Client: Which surface of the target, a bacterial cupin, does this nanobody cover?

The target sequence: MRITRKGEFPGFPGSPDNFTGDVTFTDIYMTDEPGRIVGGTVKFSAGARTHWHSHPFGQILIVTEGTGWTQCEGQERVEINEGDIITCPSDIRHWHGATSATGMTHIAVAEGIDGAYADWQEPVTDEQYLN

The starting nanobody: EVQLVESGGGLVQAGGFLRLSCELRGSTFRFYKDAWFRQAPGKEREFVAGMLANGKTEEFVKGRFTISRDNAKSTVYLQMSSLKPEDTAIYFCARGFGLFPNFHEIDFPYWGRGTQVTVSS

Structure prediction before any mutation:
Amino acid sequence: MRITRKGEFPGFPGSPDNFTGDVTFTDIYMTDEPGRIVGGTVKFSAGARTHWHSHPFGQILIVTEGTGWTQCEGQERVEINEGDIITCPSDIRHWHGATSATGMTHIAVAEGIDGAYADWQEPVTDEQYLN
Amino acid sequence: EVQLVESGGGLVQAGGFLRLSCELRGSTFRFYKDAWFRQAPGKEREFVAGMLANGKTEEFVKGRFTISRDNAKSTVYLQMSSLKPEDTAIYFCARGFGLFPNFHEIDFPYWGRGTQVTVSS
């Protein structure tokens, strides 16, 4: 059994190749082999969000603080709030982030196989994000 | 626990070949990306080659340096050919989280101590 204590992980910034705005990973976690779970605790400043991306086995988000937005391609943007649990379907393009007015923090977990757990794509434009 | 141990550096003549090894103790390749960086005296550390968990590679020194791995030995290699004096540097292997397909230095929380490569003219 491994315990990572609060504050033990130093955190690191989200790359602009995958995120727009200020994003910080405050934790990273994964199961050991043969497990396939990878996850992170992700803090978004107001206006910050992921690029469009998809997961071959889906993704679970759990909002732990603040208010955010999420959208699956082909559906309307939806508000997500502290305590909400979002299950994103496999192989559907989506994004998530904070609202334009406030920050948001969520846990994200996904499954992968041989390192294939996400396909990162183009940035979410301001028009897409605000509309 | 992730531990990285480089080996295979040394002195080599220009035009020569060298293979660096990085042993990745206490882990598997499934959730990680691995890369080689180098730092010449007085210069910033620069990306050389990297491999994602799914085996997809990116190589800055195209045609001369090739990254590979041997899962059975938990080892990542850098095959260097046609070496030039400007390749003289400390070579570091690094491991980052496979969540992101990038090879920026900031994406790598784990580093080896480095191995010196010196290419004489």
């Amino acid at each position: 059994m491994r315990i990572t204590r609060k504050g033990e992980f130093p955190g690191f910034p989200g790359s602009p190749d995958n995120f727009t705005g200020d994003v910080t990973f405050t934790d990273i976690y994964m199961t050991d082999e043969p497990g396939r779970i990878v996850g992170g605790t992700v803090k978004f400043s107001a206006g910050a969000r992921t690029h469009w991306h998809s997961h071959p086995f889906g993704q679970i988000l759990i909002v732990t603080e603040g208010t955010g937005w999420t959208q699956c391609e082909g559906q309307e943007r939806v508000e997500i709030n502290e305590g909400d649990i979002i299950t994103c379907p496999s192989d559907i393009r989506h994004w998530h982030g904070a609202t334009s007015a406030t920050g948001m923090t969520h846990i994200a977990v996904a499954e992968g196989i041989d390192g294939a757990y996400a396909d990162w794509q183009e940035p979410v434009t301001d028009e897409q994000y605000l509309n | 626990e992730v531990q990285l141990v480089e080996s295979g550096g040394g002195l080599v003549q220009a035009g020569g070949f060298l293979r660096l090894s990085c042993e990745l103790r206490g882990s598997t390749f499934r959730f990680y990306k691995d890369a080689w960086f180098r730092q010449a005296p007085g210069k910033e550390r620069e990306f050389v080659a990297g491999m994602l968990a799914n085996g997809k590679t990116e190589e800055f020194v195209k045609g001369r340096f090739t990254i590979s791995r041997d899962n059975a030995k938990s080892t990542v290699y850098l095959q260097m050919s046609s070496l030039k004096p400007e390749d003289t540097a400390i070579y570091f292997c690094a491991r980052g989280f496979g969540l992101f397909p990038n090879f920026h230095e900031i994406d790598f929380p784990y580093w080896g101590r480095g191995t010196q490569v010196t290419v004489s003219s």

Consultant: It covers a patch of strands rich in hydrophobic side chains, along with the surrounding loops. CDR3 lies against the target's Phe9, Phe12, Phe19, Phe25 and Trp120 and the loop from Pro13 to Asn18. CDR1 sits near the target's Met30 to Arg36, and CDR2 reaches its Asp114. Numbering is sequential along each chain, with no antibody scheme. Every structure and outcome here is computed, not measured in an assay.

Client: The first step is L99I/D107E, in CDR3. Does it retain, exceed or fall short of the starting design's binding?

Consultant: It is predicted to exceed it, and both mutations are kept. The binder's Leu99 rests on the target's Phe25 and Tyr117, with backbone hydrogen bonds to Tyr117 and Trp120, whereas isoleucine only grazes that area. At 107, aspartate hardly reaches the target's Ser15, while the longer glutamate packs against it and forms a hydrogen bond. That reach may help, but neither mutation is tested alone.

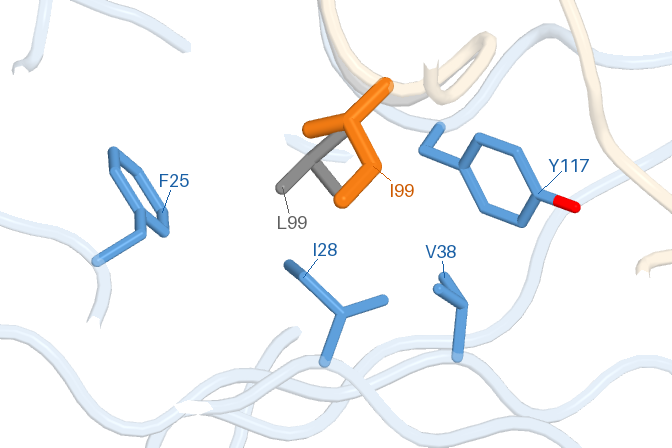
L99I, with the old side chain in gray, the new one in orange and the target's Phe25, Ile28, Val38 and Tyr117 in blue. In every panel, a dashed line is a polar contact in that particular model; a bond that most other predictions lack is treated as absent in the text.

Client: Is I106M, also in CDR3, harmful or helpful?

Consultant: Neither, the prediction suggests, so Ile106 stays. Isoleucine lies against the target's Pro13 and Ser15. The longer, more flexible methionine adds Pro16, but that extra contact brings no clear benefit here.

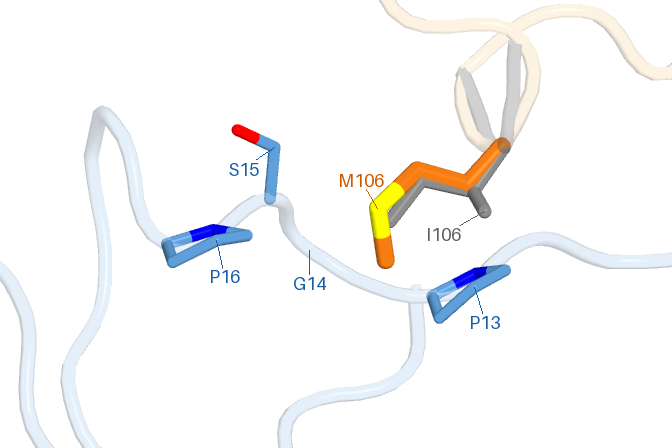
I106M beside the target's Pro13, Gly14, Ser15 and Pro16.

Client: Would F31L, in CDR1, bind less well than the best design so far?

Consultant: No, it is predicted to bind better, and it is carried forward. Phenylalanine contacts the target's Met30, Arg36 and Gly115; leucine sits on Met30 and Val38, a good match for an aliphatic side chain. The binder's neighboring Arg30 also gains hydrogen bonds to the backbone of the target's Thr31 and Ile37 and packs against Arg36. The smaller residue may let Arg30 settle in.

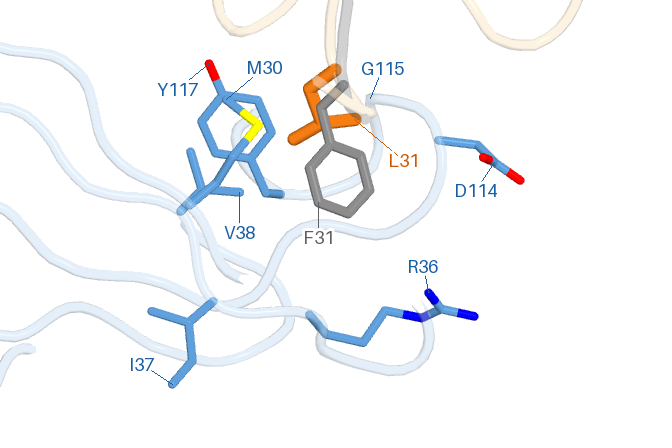
F31L among the target's Met30, Arg36, Val38 and Gly115.

Client: How does F100S, in CDR3, compare?

Consultant: Its predicted binding falls short, so Phe100 stays. The ring nestles among the target's Asn18, Phe19, Phe25 and Trp120, while serine merely brushes Asn18. A small polar side chain probably leaves this aromatic pocket unfilled.

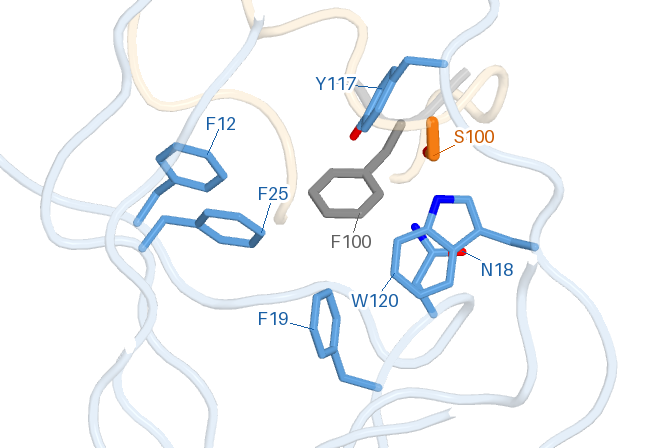
F100S with the target's Asn18, Phe19, Phe25 and Trp120.

Client: Does R30S/L31F help or harm?

Consultant: It harms predicted binding and is dropped. The binder's Arg30 hydrogen bonds to the target's backbone at Thr31, Gly35, Arg36 and Ile37, whereas serine bonds only to Thr31. Phenylalanine at 31 touches more of the target than leucine, but this reverses the previous improvement, so either mutation could be responsible.

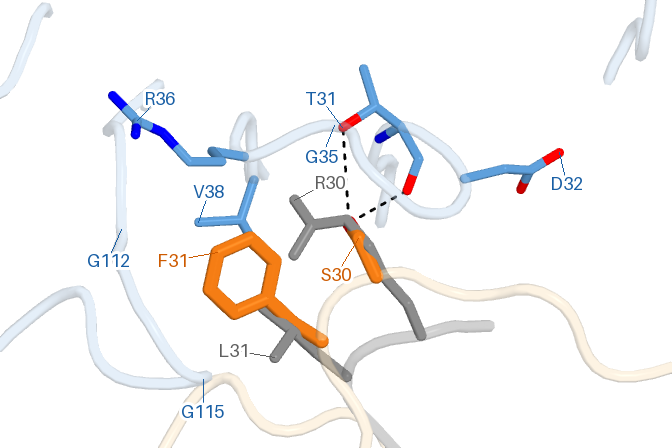
R30S/L31F near the target's Thr31, Gly35, Arg36, Val38 and Gly112.

Client: Would R30Q/I99V/F100I weaken binding?

Consultant: Yes, it is predicted to be far worse, and it is discarded. The variant has no reliable placement on the target, so I can't describe new contacts. It gives up the binder's Arg30, with its backbone bonds, shortens Ile99 where it meets the target's Ile28, Val38 and Tyr117, and removes the ring at 100. The blame can't be divided among them.

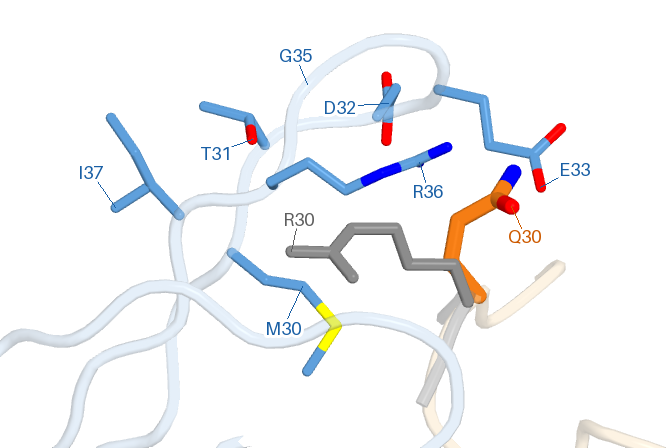
R30Q, with the variant laid onto the earlier design's pose, beside the target's Thr31, Gly35, Arg36 and Ile37.

Client: Does T28S, in CDR1, hold on to the binding of the best design so far?

Consultant: It retains it in the prediction, and without a gain it isn't adopted. Threonine only skims the target's Arg2, and serine skims Arg2 and Asp32. At the edge of the interface, the lost methyl group seems to matter little.

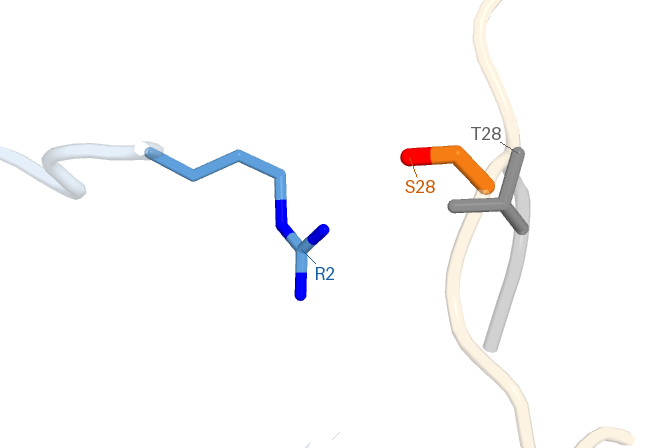
T28S next to the target's Arg2.

Client: Is S27Y/T28S/F97P, spanning CDR1 and CDR3, harmful or helpful?

Consultant: Helpful, by the prediction, and all three are kept. The binder's Ser27 has no lasting contact, while tyrosine lies against the target's Arg2 and hydrogen bonds to it. Ser28 sits clear of the target. Proline at 97 keeps phenylalanine's contacts with the target's Phe12 and Ile28 but loses Phe9. The binder's Phe29 now packs on Phe9 and Ile28, perhaps using the vacated space. T28S was neutral alone, which hints at the other two without separating them.

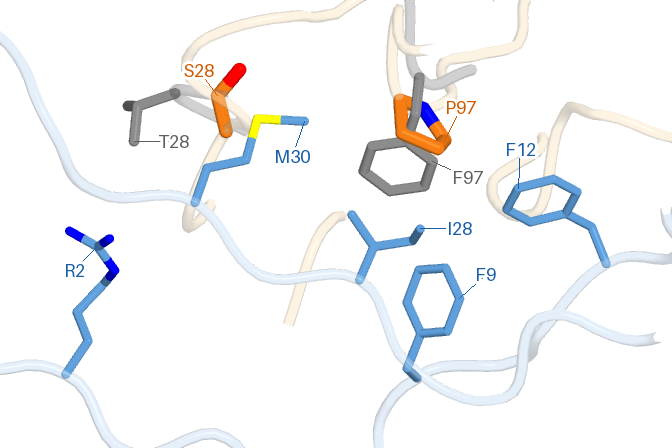
F97P and T28S with the target's Arg2, Phe9, Phe12, Ile28 and Met30.

Client: Would Y27D/R30K bind less well?

Consultant: Yes, less well as modelled, so it is set aside. Aspartate at 27 replaces tyrosine's packing and hydrogen bond with a salt bridge to the target's Arg2. Lysine at 30 rests on the target's Met30 and Asp32 but makes none of arginine's backbone bonds. Positive charge alone may not be enough there, since arginine's guanidinium can donate to several carbonyls at once. The change at 27 could also contribute.

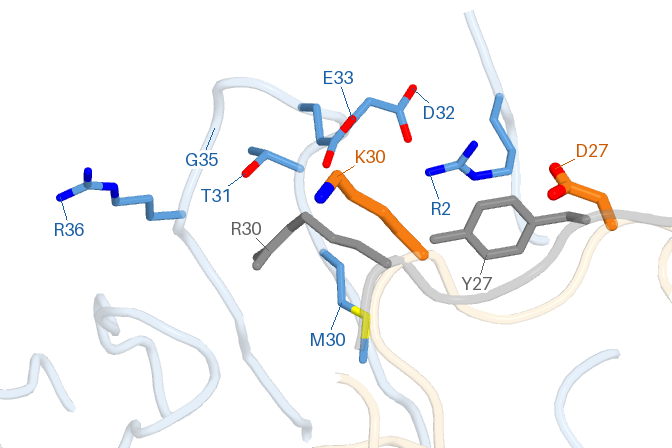
Y27D/R30K with the target's Arg2, Met30, Thr31, Asp32 and Gly35.

Client: Where does Y27S/R30S stand against the best design so far?

Consultant: It falls short in the prediction and isn't kept. Serine at 27 scarcely reaches the target's Arg2. Serine at 30 holds the backbone of the target's Thr31 but loses Gly35 and Ile37, along with the packing on Asp32, Glu33 and Arg36. Both side chains are probably too short to replace the lost contacts.

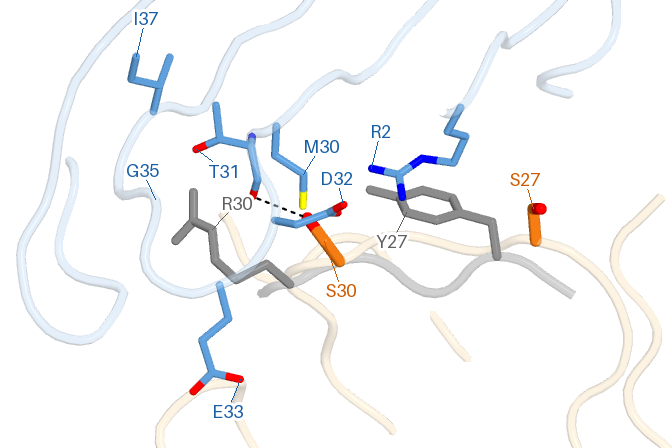
Y27S/R30S with the target's Arg2, Thr31, Asp32, Glu33, Gly35 and Ile37.

Client: Is L31M/Y110T a help or a hindrance?

Consultant: A hindrance to predicted binding, so neither is adopted. Methionine at 31 keeps leucine's contacts with the target's Met30 and Gly115 and adds Val38. In CDR3, Tyr110 covers the target's Phe9 and Pro10, while threonine makes no stable contact, and the binder's Pro109 loses both residues too. Uncovering that nonpolar patch is the likelier cause, though it isn't isolated.

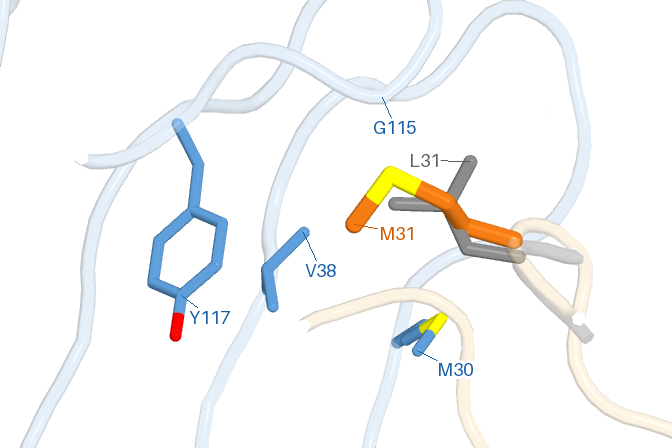
L31M beside the target's Met30, Val38, Gly115 and Tyr117.

Client: Would L31W/F100V lose ground?

Consultant: Yes, a great deal in the prediction, and it is rejected. No dependable binding arrangement emerges. Tryptophan may be too bulky where the binder's Leu31 meets the target's Met30 and Gly115, and valine too small for the pocket Phe100 fills. Both ideas fit earlier steps, but remain inferences.

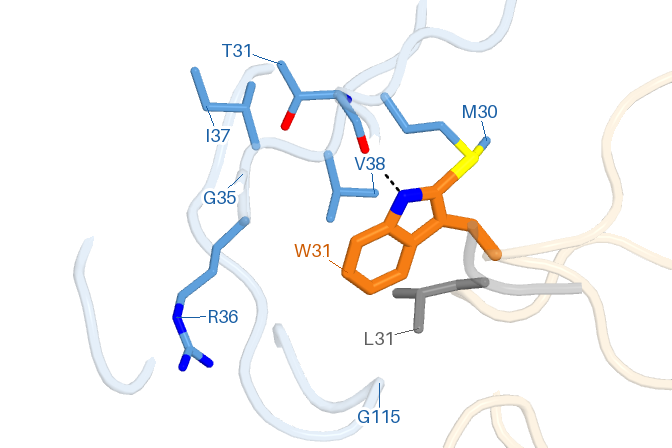
L31W among the target's Met30, Arg36, Val38 and Gly115.

Client: Does I106V/P109F retain, exceed or fall short of the best design so far?

Consultant: It is predicted to fall far short, with no trustworthy placement, so it is dropped. The binder's Ile106 lies on the target's Pro13 and Ser15, and Pro109 on Phe9 and Pro10. Valine shortens one side chain, while phenylalanine adds bulk and removes proline's backbone constraint. CDR3 might lose its fit, but there are no new contacts to check that against.

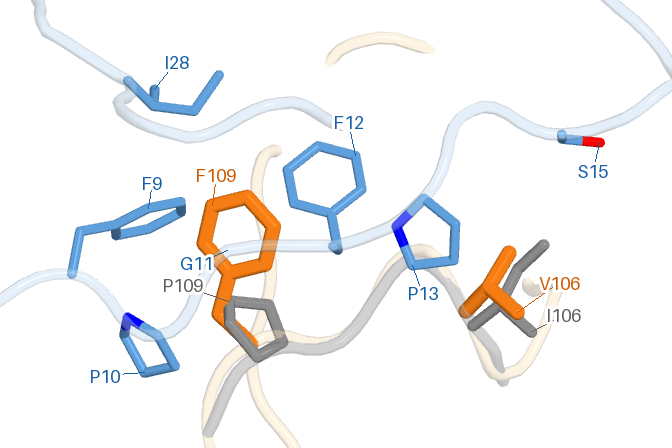
I106V/P109F, with the variant laid onto the earlier design's pose, near the target's Phe9, Pro10, Phe12, Pro13 and Ser15.

Client: Is A53S/I106M harmful or helpful?

Consultant: Helpful, according to the prediction, and both are carried forward. Position 53, in CDR2, has no consistent target contact as alanine or serine. Methionine at 106 again adds the target's Pro16 to Pro13 and Ser15. Elsewhere, the binder's Arg30 gains bonds to the backbone of the target's Arg36 and Gly112, and Leu31 packs on Gly112. I106M was neutral in an earlier design, so the gain could reflect Ser53, the changed surroundings or the pairing; the contacts don't settle it.

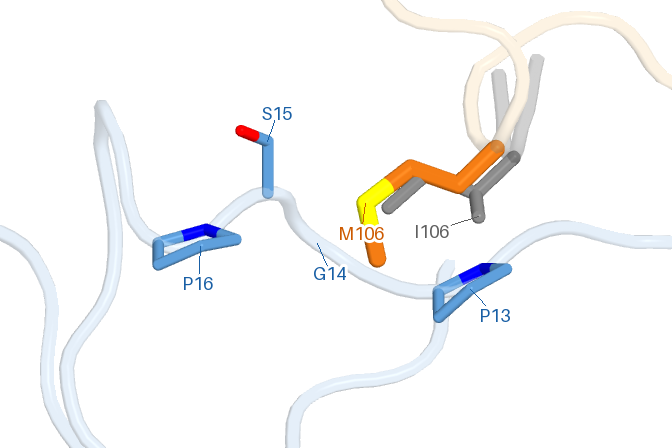
I106M against the target's Pro13, Gly14, Ser15 and Pro16.

Client: Would Y27P/N54Y bind less well?

Consultant: No, about as well by prediction, so the best design so far stands. Proline at 27 gives up tyrosine's hydrogen bond and packing with the target's Arg2. Tyrosine at 54 keeps asparagine's contact with the target's Asp114 and adds Gly115, while the binder's Arg30 and Leu31 lose their newest contacts. Gains and losses may cancel, or both positions may simply be tolerant.

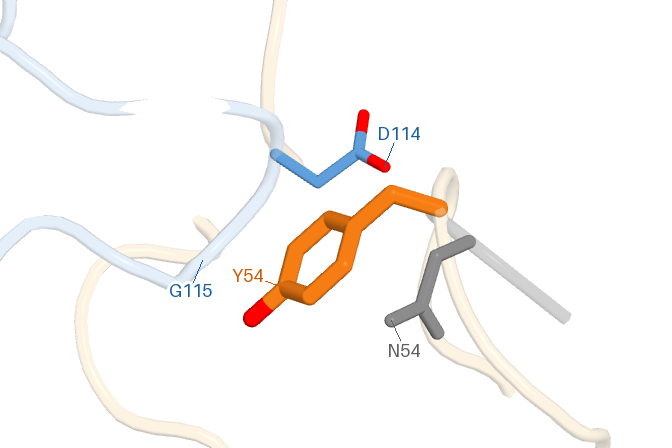
N54Y beside the target's Asp114 and Gly115.

Client: Which design is best overall?

Consultant: The one combining S27Y/T28S/F31L/A53S/F97P/L99I/I106M/D107E. It is predicted to bind far better than the start, with a confidently modelled interface.

Its sequence: EVQLVESGGGLVQAGGFLRLSCELRGYSFRLYKDAWFRQAPGKEREFVAGMLSNGKTEEFVKGRFTISRDNAKSTVYLQMSSLKPEDTAIYFCARGPGIFPNFHEMEFPYWGRGTQVTVSS

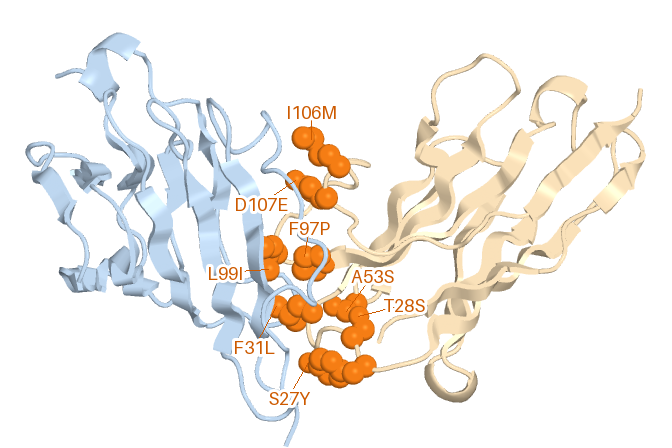
The whole final complex, with the target in pale blue, the binder in pale orange and the side chains that differ from the start as orange spheres.

Client: So what does this target want from a binder?

Consultant: The predictions favor phenylalanine at binder position 100, in the pocket of the target's Phe19, Phe25 and Trp120, and leucine over phenylalanine at 31, against the target's Met30. Those two preferences rest on single mutations. They also favor arginine at 30, bonding to the target's backbone around Thr31 to Ile37, though it is only ever replaced alongside other mutations.

The best design covers the target's Phe9, Pro10 and Phe12 with the rings of binder Phe29, Pro97, Pro109 and Tyr110. Its Met106 lies along the target's Pro13 to Pro16, and its polar Asn102 and His104 bond to the target's Asp17. Binder Tyr27 suits the target's Arg2 but doesn't appear essential, and 28 tolerates serine or threonine.

The predictions argue against smaller side chains at 100 and, less directly, against replacing Arg30, adding bulk at 31 or 109, or shrinking Tyr110. Extra contacts alone don't guarantee better predicted binding.